# Substitutions in a minibinder against a Corynebacterium DUF2505 protein

The target was a DUF2505 domain-containing protein from Corynebacterium. Its binding site combined strands, helices and loops, with hydrophobic patches bordered by polar and charged side chains.

Target sequence: MAQTKRISRTLDLPIDRIWEIVTSEVFLTTTEKMVDAGNTEIENGSREVEADGKVRAHAEVVRAEDEEQGVPEMRTQQDSVITTVTGNPGEREFDLTSDLPLPGNIGKVQTHYHFVESAPDGASTKVETVVEVECKLPFVGKKLEDNVIENSEKTIDNSLERIRRFS

Starting minibinder, 63 residues: MSEEEREEERRYSPSARRLLRNFRRRIEEVDRSGSLSPEEREAMRRSYEIAKEALAEINRHPL

In silico complex, binder last:
Amino acid sequence: MAQTKRISRTLDLPIDRIWEIVTSEVFLTTTEKMVDAGNTEIENGSREVEADGKVRAHAEVVRAEDEEQGVPEMRTQQDSVITTVTGNPGEREFDLTSDLPLPGNIGKVQTHYHFVESAPDGASTKVETVVEVECKLPFVGKKLEDNVIENSEKTIDNSLERIRRFS
Amino acid sequence: MSEEEREEERRYSPSARRLLRNFRRRIEEVDRSGSLSPEEREAMRRSYEIAKEALAEINRHPL
Repeated sequence: MAQTKRISRTLDLPIDRIWEIVTSEVFLTTTEKMVDAGNTEIENGSREVEADGKVRAHAEVVRAEDEEQGVPEMRTQQDSVITTVTGNPGEREFDLTSDLPLPGNIGKVQTHYHFVESAPDGASTKVETVVEVECKLPFVGKKLEDNVIENSEKTIDNSLERIRRFS
Repeated sequence: MSEEEREEERRYSPSARRLLRNFRRRIEEVDRSGSLSPEEREAMRRSYEIAKEALAEINRHPL
């Protein structure tokens, strides 16, 4: 059983600029300008633009070993799809969906961002985000889901700040 | 503070640390009381280890 949370924000950036940033090679295949990146890197990142204009990305996210602290290298993956809203070419909106599988095949976190031009002069963009989490882990799955939901505003705000850092 | 506590402070948010601490307490309570089968207690410990790994990763990805 999945839990969800809706988070609404506004970016003071034109939507075309946001599209350019979130579909870029550097944004999708590196950790450049990531908030609180620490020693996190992307290995074997890839970006593909499909015939219909949809952009797909895959990232192997690696947090390097911290020798001093005895923390092992950690690896996970994130898949992203960015697409215009269907049926309305030239509409001032688009979607970005990211999928983050949880270790042990116990579930996933999916984040859906909906970007919509929000001001008549085109200077602002509304961001409507839905975070969905499902964890099938016995004994603690619900509490882990609660934790993801509880921290989701900060996670989303960090992602939006990264976008701002490219602007 | 213990070395384990220092590691947790570096790896986990405050809310994740509370979750892990509460889960550890529950495991200890079950071990003390004997209220679950040995198989269930082992499953509980496995779930704890997987939760630790998941919580270290979830809130630190690019998107």

All structures and binding outcomes described here were computed rather than measured.

The binder had three helices. Helix 1 touched the target around Q69, helix 2 lay against the target helix bearing K143 and N147, and helix 3 crossed the target loops bearing P103 and L137. A short tail reached the target's F27 and M34. Each variant was made from, and compared with, the best design so far, called the template.

## L55->G

In helix 3, the binder's L55 packed against the target's N147. Replacing it with glycine greatly reduced predicted binding. G55 only grazed target L144, and the backbone of binder L63 lost its hydrogen bond to target Q78. Glycine offers no side chain for packing and makes a helix more flexible, and both effects probably contributed.

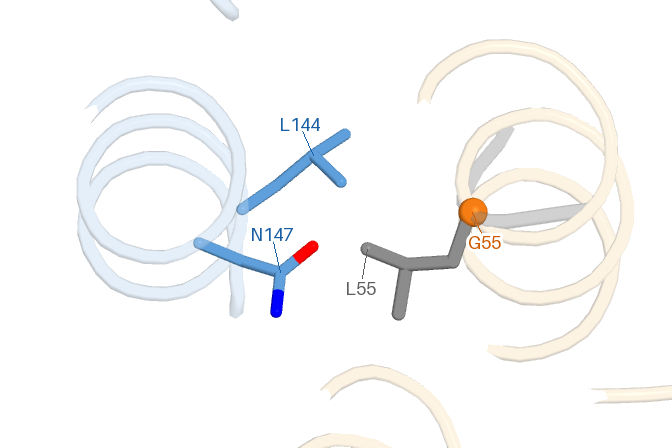
L55->G, with the old side chain in gray, the new residue in orange, and target residues L144 and N147 in blue. In every panel, a dashed line is a polar contact in that particular model; some don't hold up in repeat predictions, and the text doesn't count them.

## L55->I

The same leucine, lying against target N147, was changed to its isomer isoleucine. This variant underperformed in silico, although I55 rested on target L144 and binder I58 gained contact with target V109. Isoleucine branches next to the backbone and suits a helix less well than leucine, which may have outweighed the new packing.

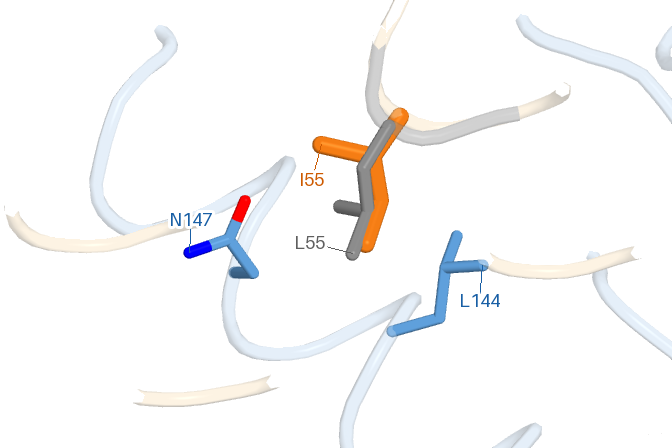
L55->I beside target residues L144 and N147.

## L55->S

Serine put a small polar side chain where L55 had met target N147. The result was a poorer predicted binder, with S55 making only slight contact with target L144. Glycine, isoleucine and serine all favor helices less than leucine does, so the position probably benefited from leucine's combination of reach and helix stability. The template kept L55.

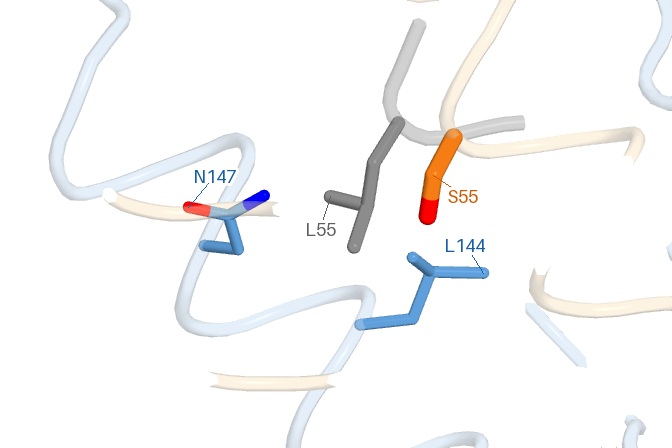
L55->S beside target residues L144 and N147.

## A54->S

The neighboring binder residue, A54, sat against the target's P103. Adding a hydroxyl through A54->S was predicted to be damaging. S54 merely brushed target L102, P103 and L144. These nonpolar side chains could offer a hydroxyl no hydrogen bond, which probably made alanine the better fit.

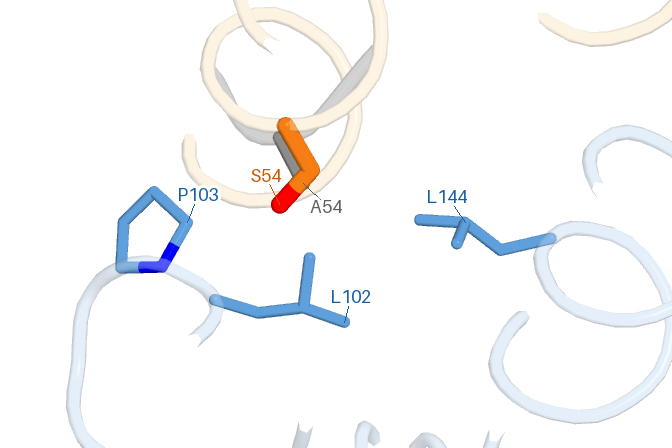
A54->S among target residues L102, P103 and L144.

## I58->L

Near the end of helix 3, I58 packed against the target's L102 and V148. With leucine in its place, predicted binding was essentially unchanged. L58 kept the contact with V148 but not with L102, suggesting that this hydrophobic patch allowed some freedom of shape. The template retained I58.

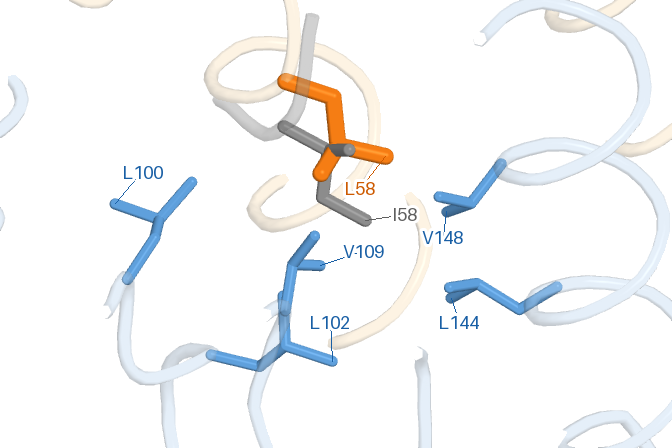
I58->L with target residues L100, L102, V109, L144 and V148.

## L19->F

In helix 2, L19 lay against the target's K143. A variant with the larger phenylalanine underperformed the template in silico. F19 reached target V140, K143 and L144, and binder S13 and S15 gained hydrogen bonds to the same target helix. However, binder F23 lost contact with target F139, and binder A56 lost its hold on target R63 and M74. The ring may have shifted the binder, gaining local contacts at the expense of others.

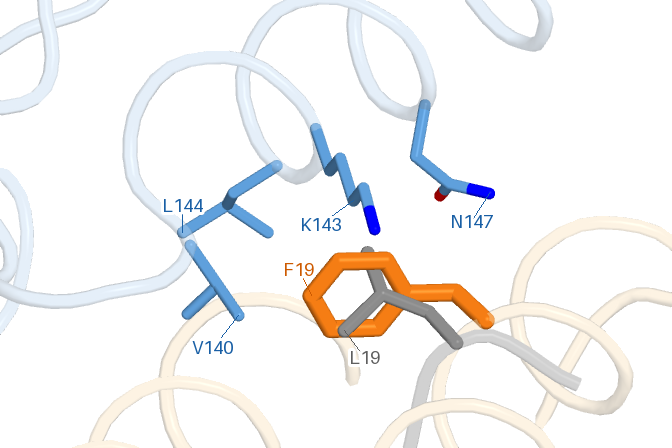
L19->F with target residues V140, K143, L144 and N147.

## S15->A

Also in helix 2, S15 formed hydrogen bonds with the target's N147 and N151. Removing its hydroxyl through S15->A reduced predicted binding. A15 scarcely touched target N147 and E150, and binder A56 lost contact with target M74. The missing hydrogen bonds were the likely cause, since a methyl group cannot pair with asparagine amides.

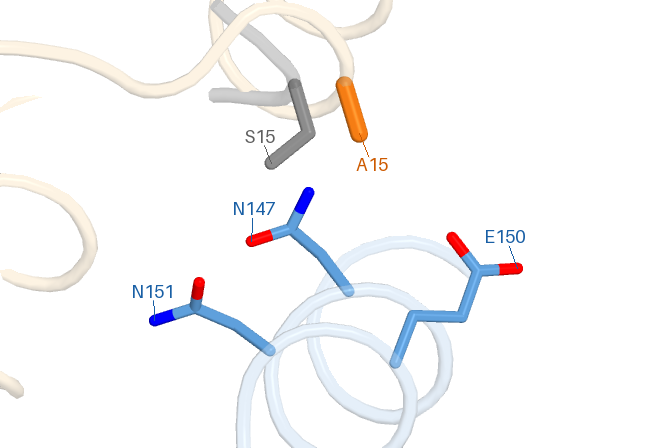
S15->A with target residues N147, E150 and N151.

## E3->Q

E3, early in helix 1, made only glancing contact with the target's Q69. Its replacement by neutral glutamine was predicted to be tolerated. Q3 had no lasting contact with the target, so the position probably contributed little. The starting design remained the template.

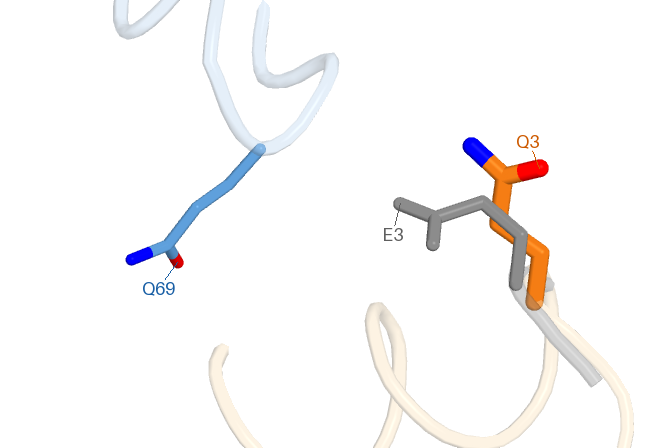
E3->Q with target residue Q69.

## S47->E

In helix 3, S47 packed against the target's L137 and formed a hydrogen bond to the backbone of target P138. Substituting the longer, negatively charged glutamate greatly improved predicted binding.

E47 lay along target L137, P138 and F139 and formed hydrogen bonds to the backbone of F139 and V140. Here a target loop leads into a helix, and the exposed backbone NH groups at the start of a helix are good partners for a carboxylate. Capping them probably explained much of the gain. Elsewhere, binder E40 gained contact with target F139 and binder S15 added a backbone hydrogen bond to target N147, while binder R11 and A56 lost their links to target V71 and R63, respectively. This variant became the template.

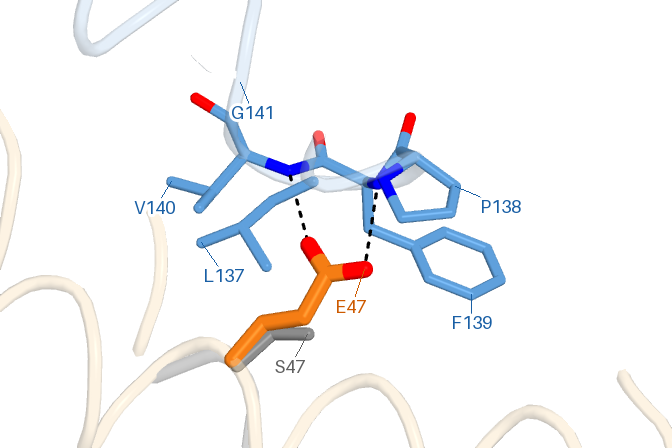
S47->E with target residues L137, P138, F139, V140 and G141.

## I50->L

One helical turn along, the binder's I50 rested on the target's I106 and L137. The leucine variant performed about as well as the new template in silico. L50 touched the same partners, which apparently accepted either aliphatic shape. The substitution was not carried forward.

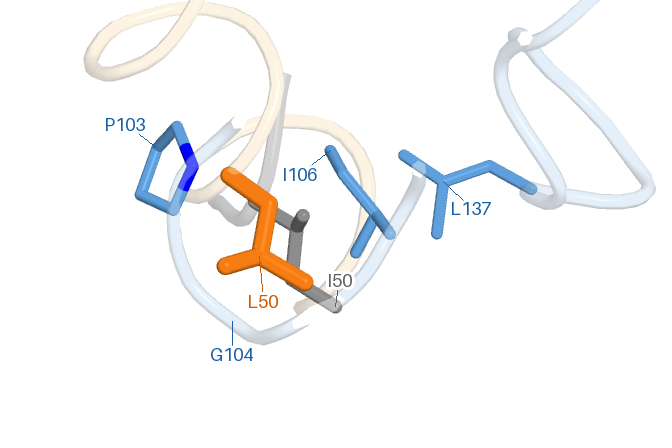
I50->L with target residues P103, G104, I106 and L137.

## E7->R

In this template, E7 of helix 1 had no persistent target contact. Reversing its charge with arginine left predicted binding about the same. R7 packed against target E65, and binder R11 moved away from the like-charged target R63. Meanwhile, binder R18 lost its salt bridge to target E150, and binder S15 its backbone hydrogen bond to target N147. Gains and losses may have cancelled, and E7 stayed.

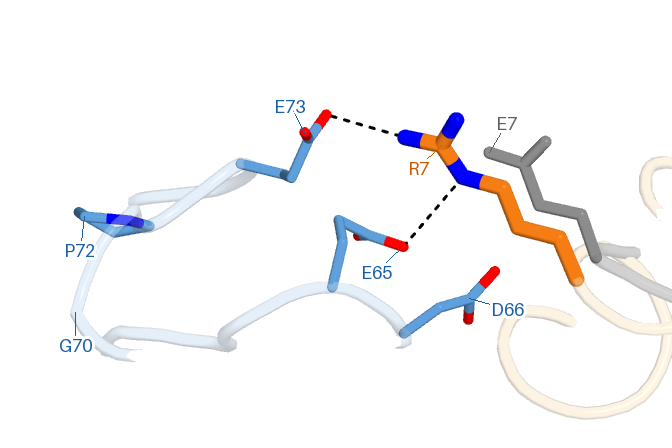
E7->R with target residues E65, D66, G70, P72 and E73.

## E57->A

E57, in helix 3, lay against the target's M74. Shortening it to alanine produced a better predicted binder. A57 packed against target D79, an acidic strand residue. A glutamate in this neighborhood could have been repelled by D79, whereas a small neutral side chain could approach it. Alanine's preference for helices may also have helped. This variant, carrying both E47 and A57, became the template.

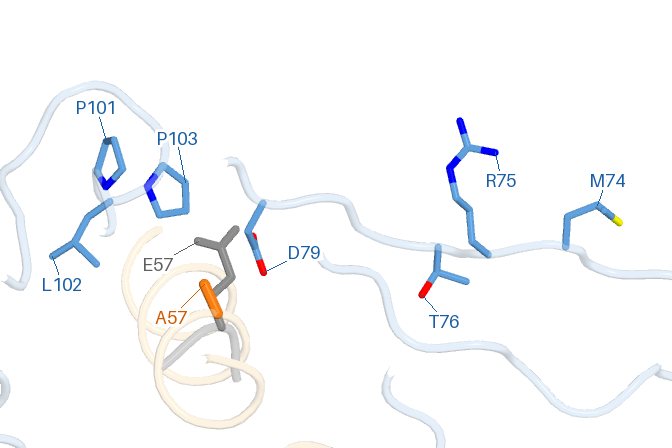
E57->A with target residues M74, R75, T76, D79, P101, L102 and P103.

## A43->Q

The binder's A43, in helix 3, only skimmed the target's F139. Lengthening it to glutamine was predicted to be tolerated. Q43 packed against the ring, but binder F23, E40, M44 and E47 already did so, and further coverage may have added little. The template kept A43.

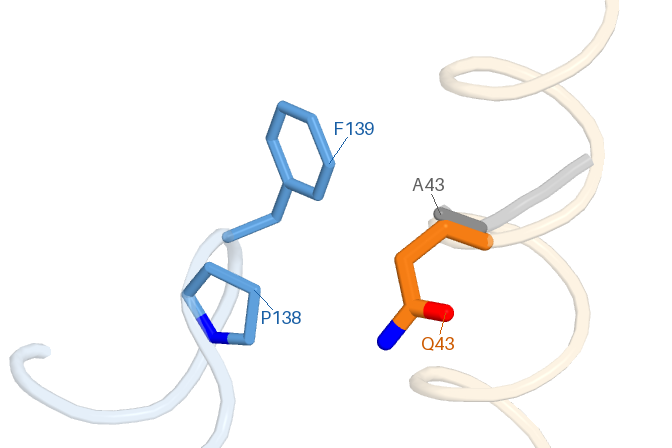
A43->Q with target residues P138 and F139.

## E7->D

In the template containing A57, binder E7 formed a salt bridge with target R63 while lying near the like-charged target E65. With the shorter aspartate, predicted binding was effectively unchanged. D7 made no steady target contact, so an attraction and a repulsion may have been lost together. The substitution was not kept.

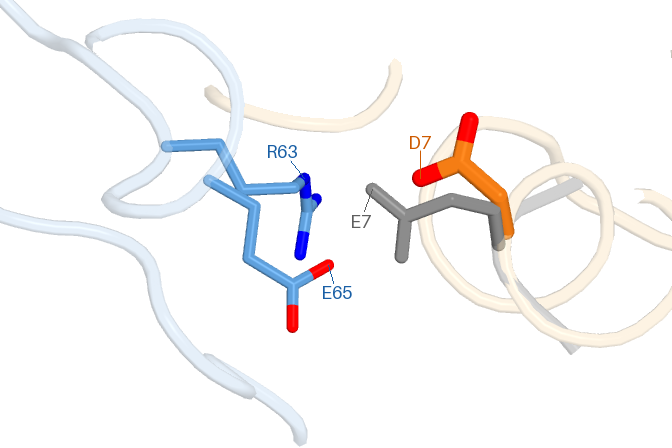
E7->D with target residues R63 and E65.

## I50->L alongside A57

Binder I50, still against target I106 and L137, was changed to leucine in the current template. The variant was neither a better nor a poorer predicted binder. L50 kept both partners, while binder A54 gained contact with target L102 and binder A57 with target P103. These additions apparently counted for little, and I50 remained.

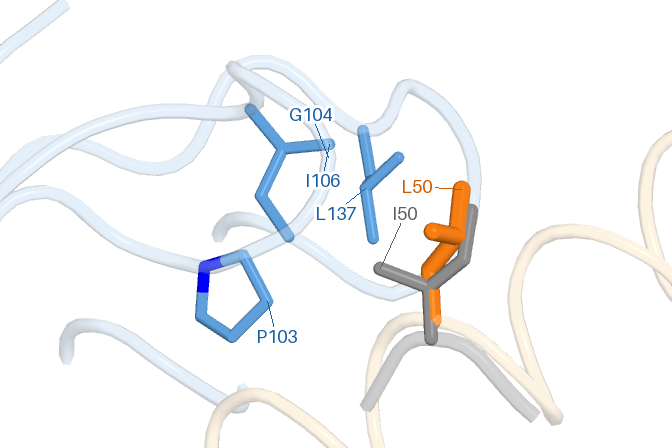
I50->L with target residues P103, G104, I106 and L137.

## E7->R alongside A57

Arginine replaced binder E7, now paired with target R63 and close to target E65. This variant roughly matched the template in silico. R7 formed a salt bridge with target E67 instead, binder R11 moved away from target R63, and binder H61 lost contact with target V81. This stretch of the target carries both charges, which may explain why it showed no clear preference among glutamate, aspartate and arginine. E7 was retained.

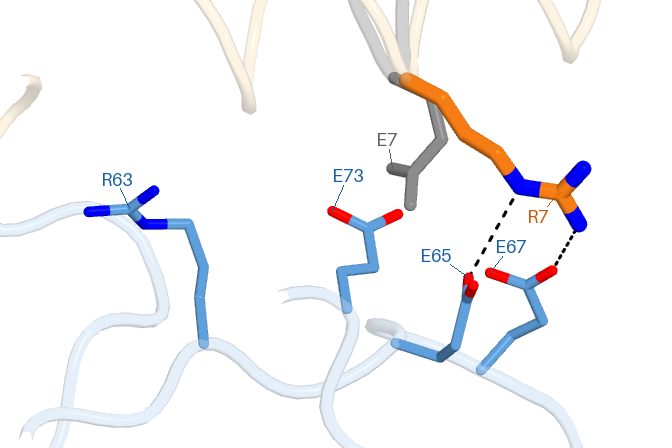
E7->R with target residues R63, E65, E67 and E73.

## E40->D

Early in helix 3, E40 leaned on the target's F139. Shortening it to aspartate made no appreciable difference to predicted binding. D40 still reached the ring, suggesting that the extra length was unnecessary. The template stayed as it was.

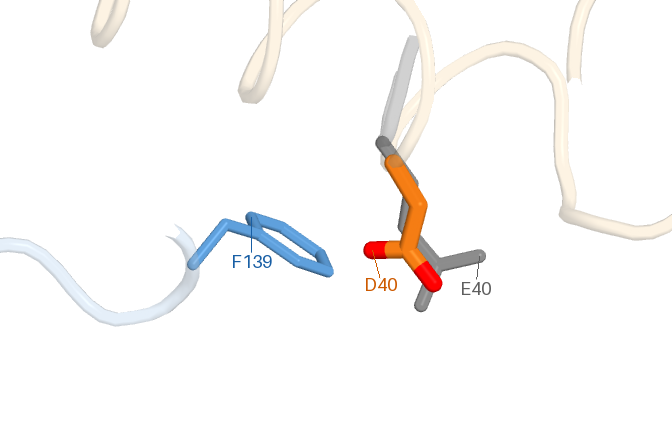
E40->D with target residue F139.

## E47->Q

Binder E47 packed along target L137, P138 and F139 and formed hydrogen bonds to the backbone of F139 and V140. It was replaced by glutamine, which has nearly the same shape but no charge. The substitution was predicted to be severely damaging.

Q47 kept the same packing and hydrogen-bond partners, so the contacts alone did not explain the loss. Charge was the likeliest reason, because a carboxylate accepts stronger hydrogen bonds than an amide and complements the partial positive charge at the start of a helix. This would also explain why neutral serine had fared so much worse than glutamate. The template kept E47.

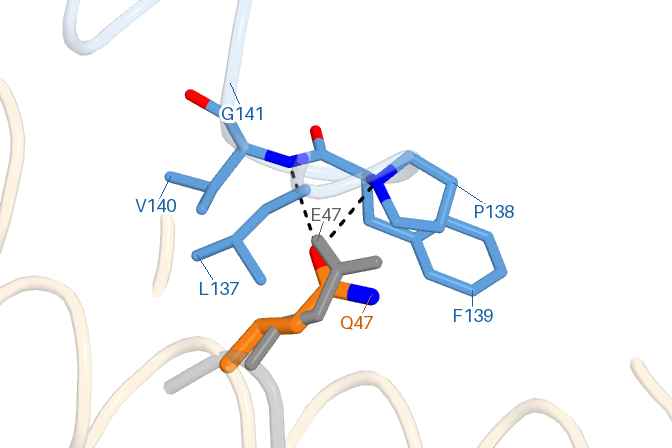
E47->Q with target residues L137, P138, F139, V140 and G141.

## A51->L

In helix 3, A51 lay at the edge of contact with the target's L137, V140 and L144. The bulkier leucine was predicted to be tolerated. L51 packed against V140 and L144, so there seemed to be room for it, though the contacts did not explain why it brought no benefit. It was not adopted.

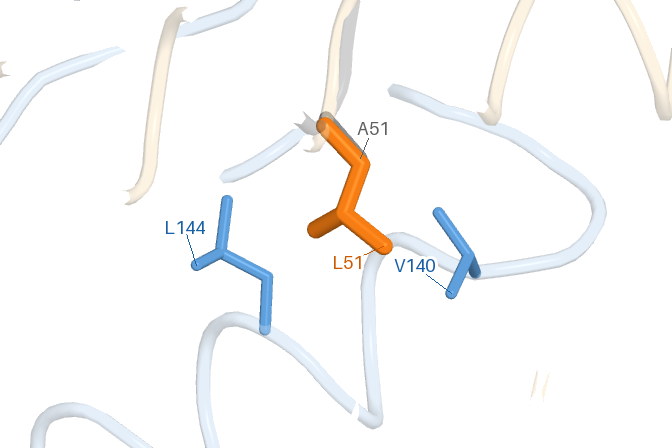
A51->L with target residues V140 and L144.

## The final design: S47->E and E57->A

The best design carried S47->E and E57->A. It far outperformed the starting design in silico, and its interface was predicted with confidence.

Final sequence: MSEEEREEERRYSPSARRLLRNFRRRIEEVDRSGSLSPEEREAMRREYEIAKEALAAINRHPL

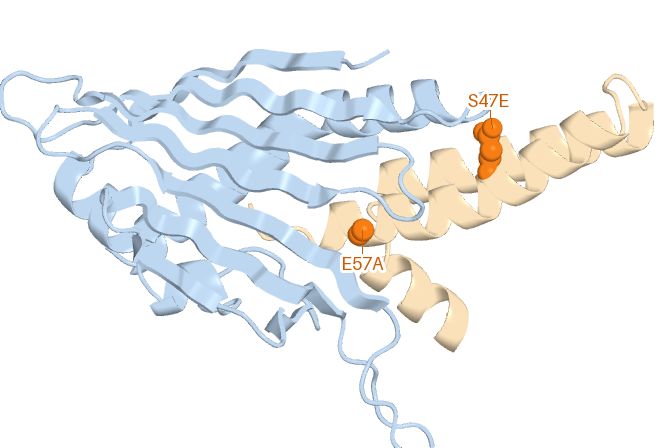
The final complex, with the target in pale blue, the binder in pale orange, and the side chains introduced by S47->E and E57->A as orange spheres.

## What this target wants from a binder

Above all, the predictions favored glutamate at binder position 47, facing the backbone of target F139 and V140. They also favored alanine over glutamate at 57 beside target D79, and a serine hydroxyl at 15 to pair with target N147 and N151.

Around these positions, the predictions favored nonpolar side chains of suitable size: leucine at 19 and 55 against the target helix, alanine at 54 against target P103, and either isoleucine or leucine at 50 and 58. Binder F23 and M44 covered target F139, binder R60 formed a salt bridge with target D79, and the tail from H61 to L63 added packing, but none of these positions was varied.

The substitutions to avoid, according to the predictions, were those that removed the charge at 47 or the hydroxyl at 15, or that placed phenylalanine at 19, serine at 54, or glycine, serine or isoleucine at 55. The changes tried at 3, 7, 40, 43 and 51 left predicted binding about the same, even when they added contact with the target.